Biochemist: This site on a bacterial glyoxalase-like domain protein sets a hydrophobic strand and a proline-containing loop among charged side chains. A nanobody must cover the greasy part without leaving polar groups buried and unpaired.

The target is: MIRLDHIGFVTKDIESLAGVFKALGISDITEPIENPSQKVAASFANVGDKEDVYVEILEPTRDDSPISKFLEKQGGGLHHLCFEVDNIEKTSEDLVAKGFKMIVPPEDCGAYDKNLKRDCSGITKIAFFIAADRFLVELIEKGR

The starting nanobody is: EVQLVESGGGLVQAGGSLRLSCVASGIDIKSRTLAWYRQPPGNERDWVATIHKDSIMYADSVKGRFTVSRDNAKNTLYLQMNSLEPEDTATYYCWDYQDDIWGQGTLVTVSS

Modelled complex:
Amino acid sequence: MIRLDHIGFVTKDIESLAGVFKALGISDITEPIENPSQKVAASFANVGDKEDVYVEILEPTRDDSPISKFLEKQGGGLHHLCFEVDNIEKTSEDLVAKGFKMIVPPEDCGAYDKNLKRDCSGITKIAFFIAADRFLVELIEKGR
Amino acid sequence: EVQLVESGGGLVQAGGSLRLSCVASGIDIKSRTLAWYRQPPGNERDWVATIHKDSIMYADSVKGRFTVSRDNAKNTLYLQMNSLEPEDTATYYCWDYQDDIWGQGTLVTVSS
């Protein structure tokens, strides 16, 4: 099964964009939480109601953040789409076999679980691939 | 200004081992996504392995035989190749995702 989990949106100011979602009546927005290893802070706004589809609102916490170059060149905007998959290792193998370039191999992502306050004993894993024209696709396998 | 230089290729008999090096300049490899690719004669480049921080994934064809590592102090990415087979014959390249930079490659020839 594959479903859209979240849309990654890069901004200079999480609070400004979150303010737009609040004005639209979206109340399920997480507080910004820093991910020091990726040098970003993120908030998740639930725009999917019962299906829990989010906008991940990202801002850099340092000038050398991976997303700082994106901000400089693009001014912010849509950065990636994240799809939930059943088996991240197998899906990653299938994508590389089809010639897609893997950017981040499957790795543990405690930040996702922490941001969304998920009650799970398993570890959520993510991976990143280049889609067309430098657009990124993230895969997520949620811990249970 | 960003450069990747591969070395360590050569002729080796089947069953042998080689260690390839990719020395980076102009970047700090600790913060980078790096990959090994190989191009067999007359064929397209094939993915071998990708490393990002502590995360590593290998192509099925090399799992258990090849190992990626890096030395942050020497700013060098390594590919340890064991149990080499003639089908491993290729020019091996390292790749930096962030700047989309390839090295010039190093030729590995595995004889039967």

Structural biologist: Every structure and binding outcome here is computed, not measured. Numbering runs sequentially along each chain, without an antibody scheme. Substitutions are always in the binder, and the parent is the best design so far.

Biochemist: Would S55D, I56V and D99S make the binder better?

Structural biologist: Probably not; the prediction is much worse, with no reliable pose. In the parent, CDR2's S55 rests on target P105 and hydrogen-bonds to E107, I56 grazes P105, and CDR3's D99 pairs with target K69. Aspartate could repel E107 and serine cannot keep that salt bridge, but neither effect is isolated.

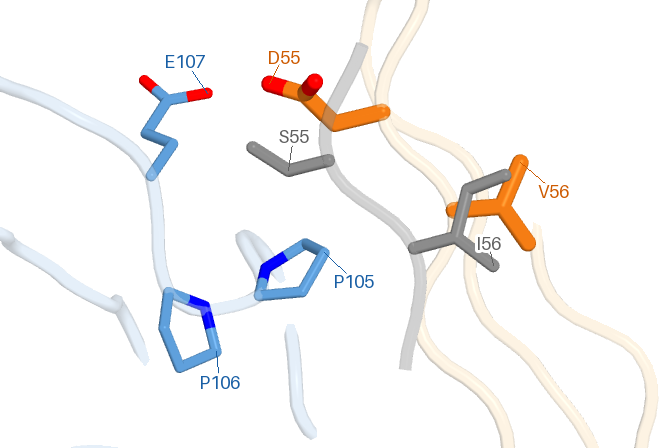
S55D and I56V near target P105, P106 and E107, with old side chains gray, new ones orange and target residues blue. Each close-up shows one of several predicted models, with close polar atoms joined by dashes; a bond that most other predictions lack is treated as absent in the text.

Biochemist: Tell me whether T50W, M57I and Y97V leave binding better or worse.

Structural biologist: Far worse, by prediction, with no dependable placement. In CDR2, T50 and M57 both lie against target M102 and P105; CDR3's Y97 covers target I103. Tryptophan may crowd the interface, while the shorter, branched replacements may lose reach.

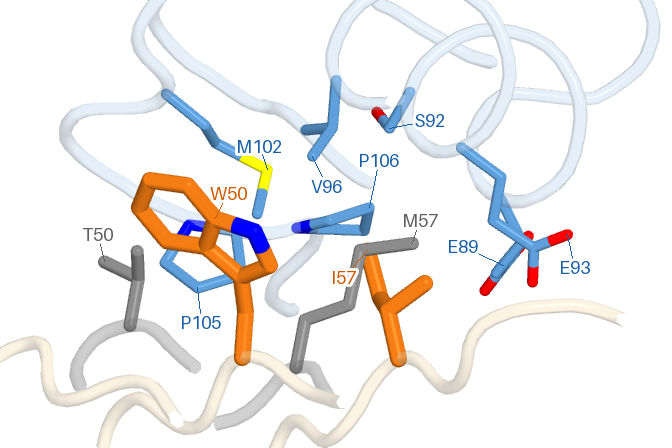
M57I and T50W beside target S92, E93, M102 and P105.

Biochemist: I'm thinking about S55G alone. Worth it?

Structural biologist: Probably not; binding is predicted to fall, and the pose becomes uncertain. Glycine removes the side chain that meets target P105 and E107. It also frees the backbone, so lost contact or a looser loop could be responsible.

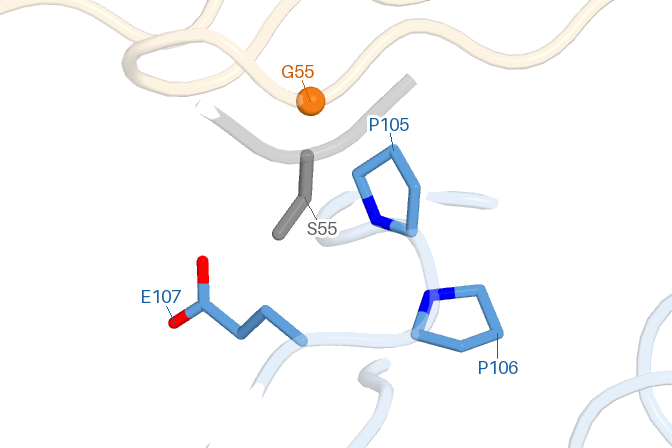
S55G next to target P105, P106 and E107.

Biochemist: Up, down or flat for T50I with Y97H?

Structural biologist: Down, in the prediction, with no convincing pose. Isoleucine replaces T50's hydroxyl with hydrocarbon beside target M102 and P105. Histidine offers target I103 a smaller, more polar ring than tyrosine does. Either could hurt.

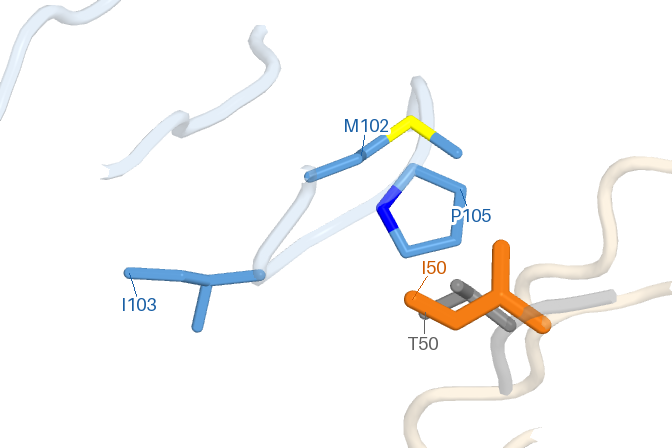
T50I against target M102, I103 and P105.

Biochemist: Would S55V and D100Y improve things?

Structural biologist: Probably not; the variant looks far worse and cannot be placed with confidence. Valine cannot hydrogen-bond to target E107 as S55 does. D100, in CDR3, has no consistent target contact in this parent, but an aromatic replacement might disturb its loop.

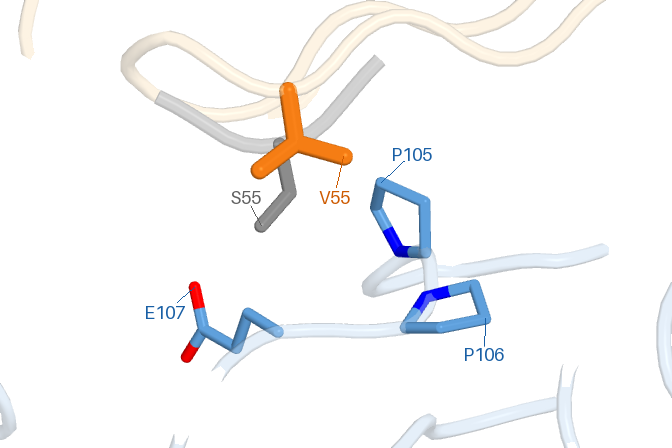
S55V alongside target P105, P106 and E107.

Biochemist: Better or worse with T33M, H52I and I56E?

Structural biologist: Much worse, as modelled, without a trustworthy pose. CDR1's T33 touches target I103 and hydrogen-bonds to its backbone, a bond methionine's side chain cannot donate. H52I removes a ring lying on target V104, and I56E adds charge near target P105. Their effects cannot be separated.

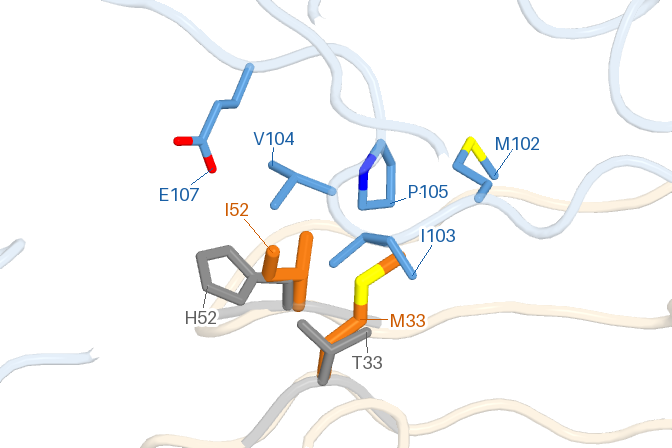
H52I and T33M, laid onto the parent's pose, near target I103, V104 and P105.

Biochemist: Are S31G and S55I worth trying?

Structural biologist: Probably, yes. A gain is predicted, and this becomes the parent. I55 trades serine's hydrogen bond for packing against target E107 while still touching P105. Binder H52 gains contact with P105 and M57 with P106, although K53 loses its bond to target S37's backbone and W95 leaves I103. Broader coverage of the prolines may help, but S31G could contribute through CDR1's shape, despite making no steady contact.

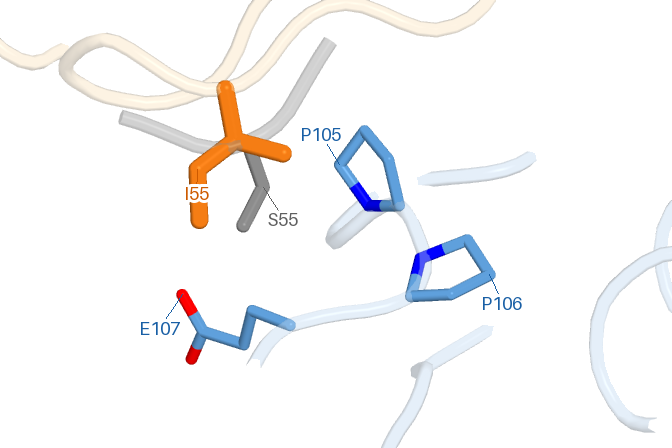
S55I facing target P105, P106 and E107.

Biochemist: Up, down or flat for T50M, M57F and Y97L?

Structural biologist: Sharply down, by prediction, with the docking unresolved. The parent's flexible M57 spans target S92, E93, M102, P105 and P106, a surface that rigid phenylalanine may fit poorly. T50M adds length beside M102, and Y97L takes the ring off target I103. Hydrophobicity alone seems insufficient.

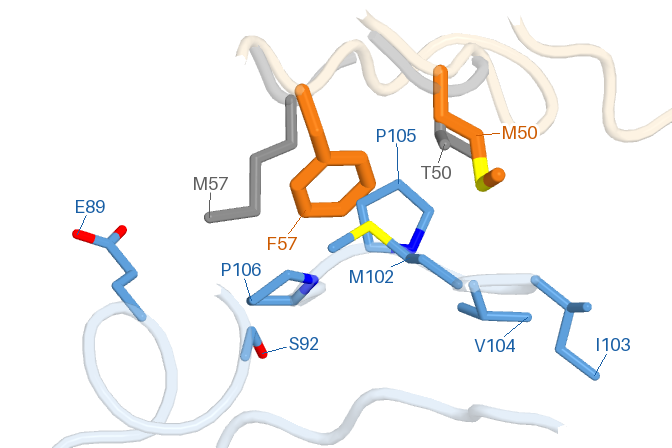
M57F and T50M, laid onto the parent's pose, around target S92, M102, I103 and P105.

Biochemist: Would I56T and Q98D help?

Structural biologist: Probably not; binding looks worse, and the pose changes. Neither position touches the target steadily in the parent. Now T56 packs against target P66 and hydrogen-bonds to its backbone, while CDR3's D98 pairs with target R134. Attractive contacts in another pose need not repay those left behind.

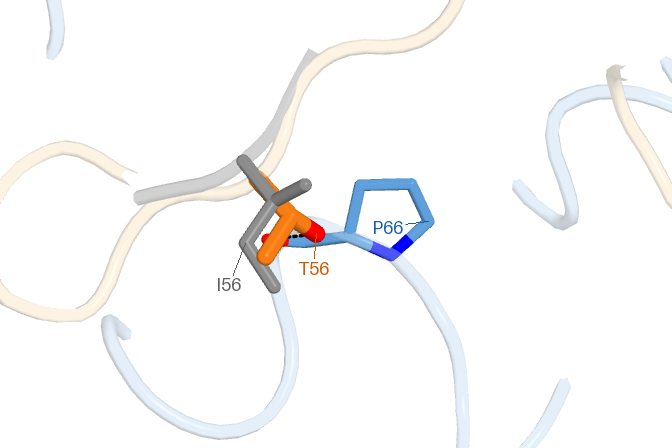
I56T near target P66, with the old binder laid onto the new pose.

Biochemist: Does M57V with W95M leave binding better or worse?

Structural biologist: Far worse, the prediction says, and no clear pose emerges. Valine probably cannot match M57's reach from the target's helix at S92 to its prolines. W95M removes a broad CDR3 ring from target K101, which could matter too.

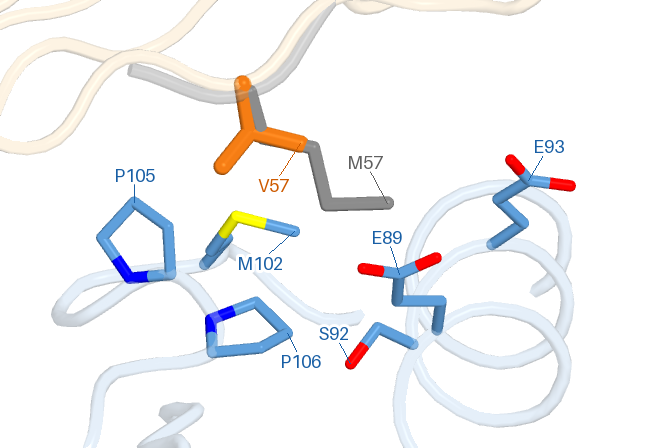
M57V, laid onto the parent's pose, near target S92, E93, M102 and P105.

Biochemist: How about K53F, I55L and D100S?

Structural biologist: Binding is predicted to fall, in a different pose. Where CDR2's K53 skims target S37, F53 packs on R134. Position 55 leaves target P105 and E107 for F70 and H79. S100 hydrogen-bonds to target K101, which D100 only brushes. These contacts don't reveal which substitution drives the move.

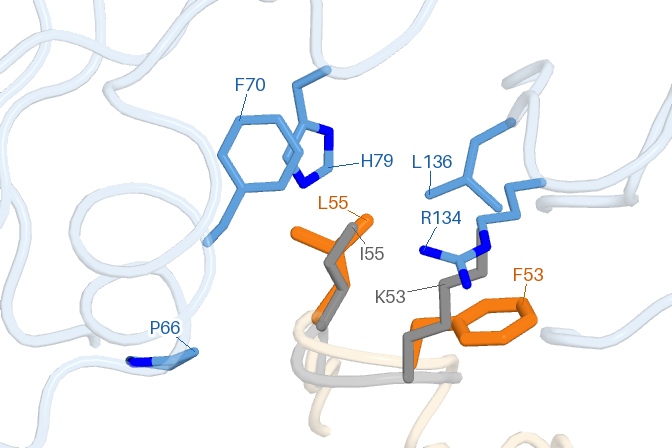
I55L and K53F near target F70, H79 and R134, with the old binder laid onto the new pose.

Biochemist: Up, down or flat for T33S alone?

Structural biologist: Up, as computed, so it is carried forward. Serine keeps threonine's packing and backbone hydrogen bond at target I103. Binder T50 gains a bond to target M102's backbone, K53 regains its bond to S37, and D100 pairs with R134, while H52 leaves P105. Shedding a methyl plausibly lets the binder settle better against the strand.

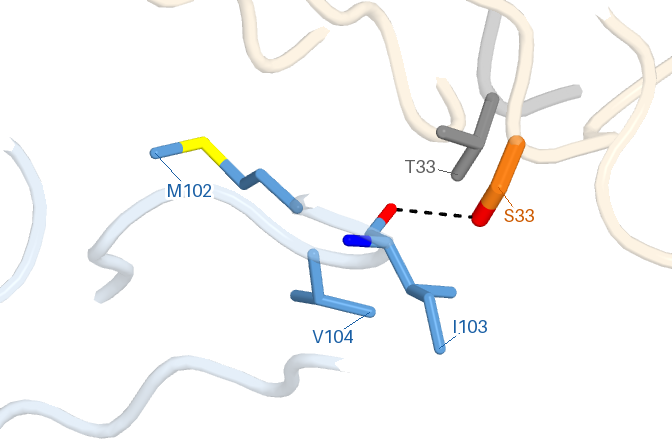
T33S along target M102, I103 and V104.

Biochemist: Would Q98D by itself make the binder better?

Structural biologist: Probably not; it looks worse. Q98 only grazes target K69, whereas D98 forms a salt bridge with target K101 in an altered pose. In this parent, the added charge may favor a poorer arrangement overall.

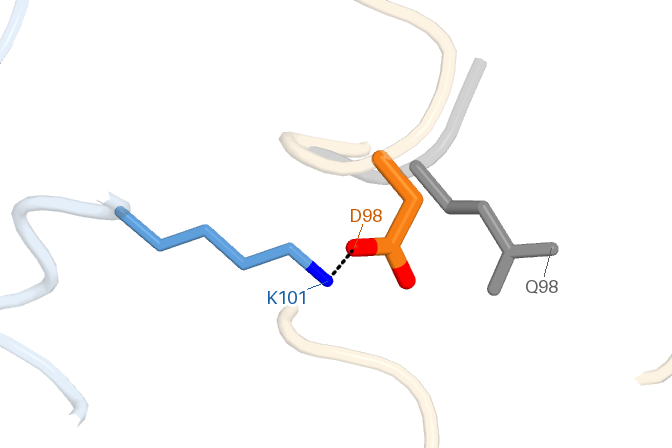
Q98D beside target K101, with the old binder laid onto the new pose.

Biochemist: Better or worse with K30S, I55S and Q98D together?

Structural biologist: Better, by prediction, making this the parent. The restored S55 keeps contact with target P105 and hydrogen-bonds to E107 instead of merely packing against it. Binder H52 now bonds to E107 too. CDR1's position 30 has no steady contact before or after, and D98 just skims target K69. Satisfying E107 may help, but no substitution earns sole credit, and Q98D's effect seems to depend on its company.

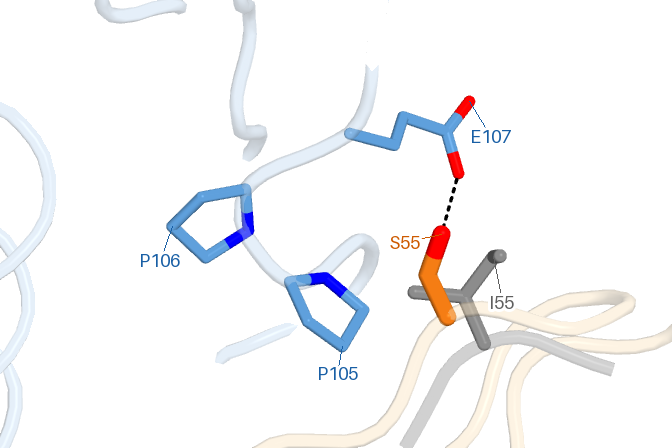
I55S beside target P105, P106 and E107.

Biochemist: I'm considering R32E, Y97R and D100S. Worth it?

Structural biologist: Probably not; a steep fall is predicted, with no credible pose. R32E could relieve repulsion between CDR1 and target K69. However, Y97R puts a charge where tyrosine covers target I103 and I130, and D100S removes the salt bridge to target R134. Those costs may outweigh any relief.

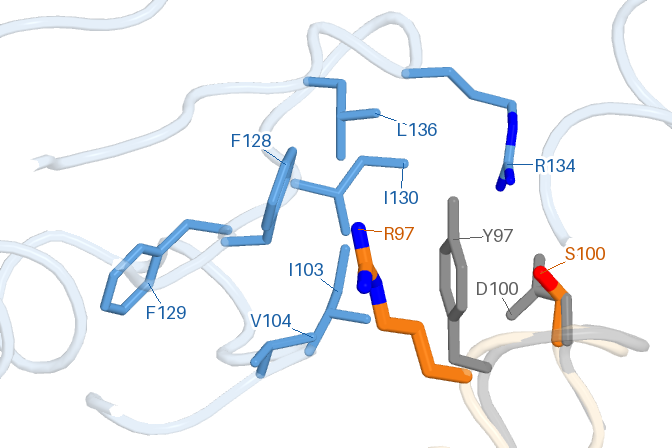
Y97R and D100S, laid onto the parent's pose, near target I103, I130 and R134.

Biochemist: Which design comes out best overall?

Structural biologist: The one carrying K30S, S31G, T33S and Q98D, with serine back at 55. It is predicted to bind far better than the start, with moderate confidence in its interface.

Its sequence is: EVQLVESGGGLVQAGGSLRLSCVASGIDISGRSLAWYRQPPGNERDWVATIHKDSIMYADSVKGRFTVSRDNAKNTLYLQMNSLEPEDTATYYCWDYDDDIWGQGTLVTVSS

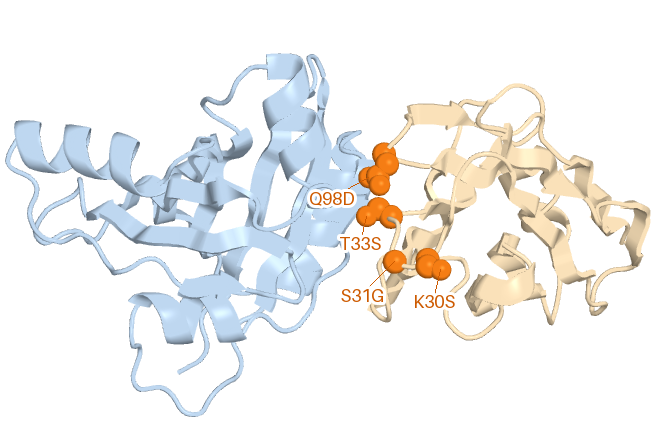
The final complex, with the target pale blue, the binder pale orange and side chains differing from the start as orange spheres.

Biochemist: So what does this target want from a binder?

Structural biologist: The predictions favor small hydroxyl side chains along the target's strand, with binder S33 and T50 bonding to the backbone of I103 and M102. Around them they favor fitted hydrophobic cover: flexible M57 across target M102 and the prolines, framework W47 on V96 and M102, W95 on K101, and Y97 on I103 and I130.

Target E107 suits donors at binder positions 52 and 55, though isoleucine at 55 also appears in an improved variant. Binder K53 bonds to target S37's backbone, and salt bridges join binder K63, D99 and D100 to target E93, K69 and R134, respectively.

The predictions discourage glycine at 55, bulkier residues at 33 or 50, and replacing M57 or Y97, although only the glycine is tested alone. They also caution against valuing a new salt bridge when it comes with a shift of the whole binder.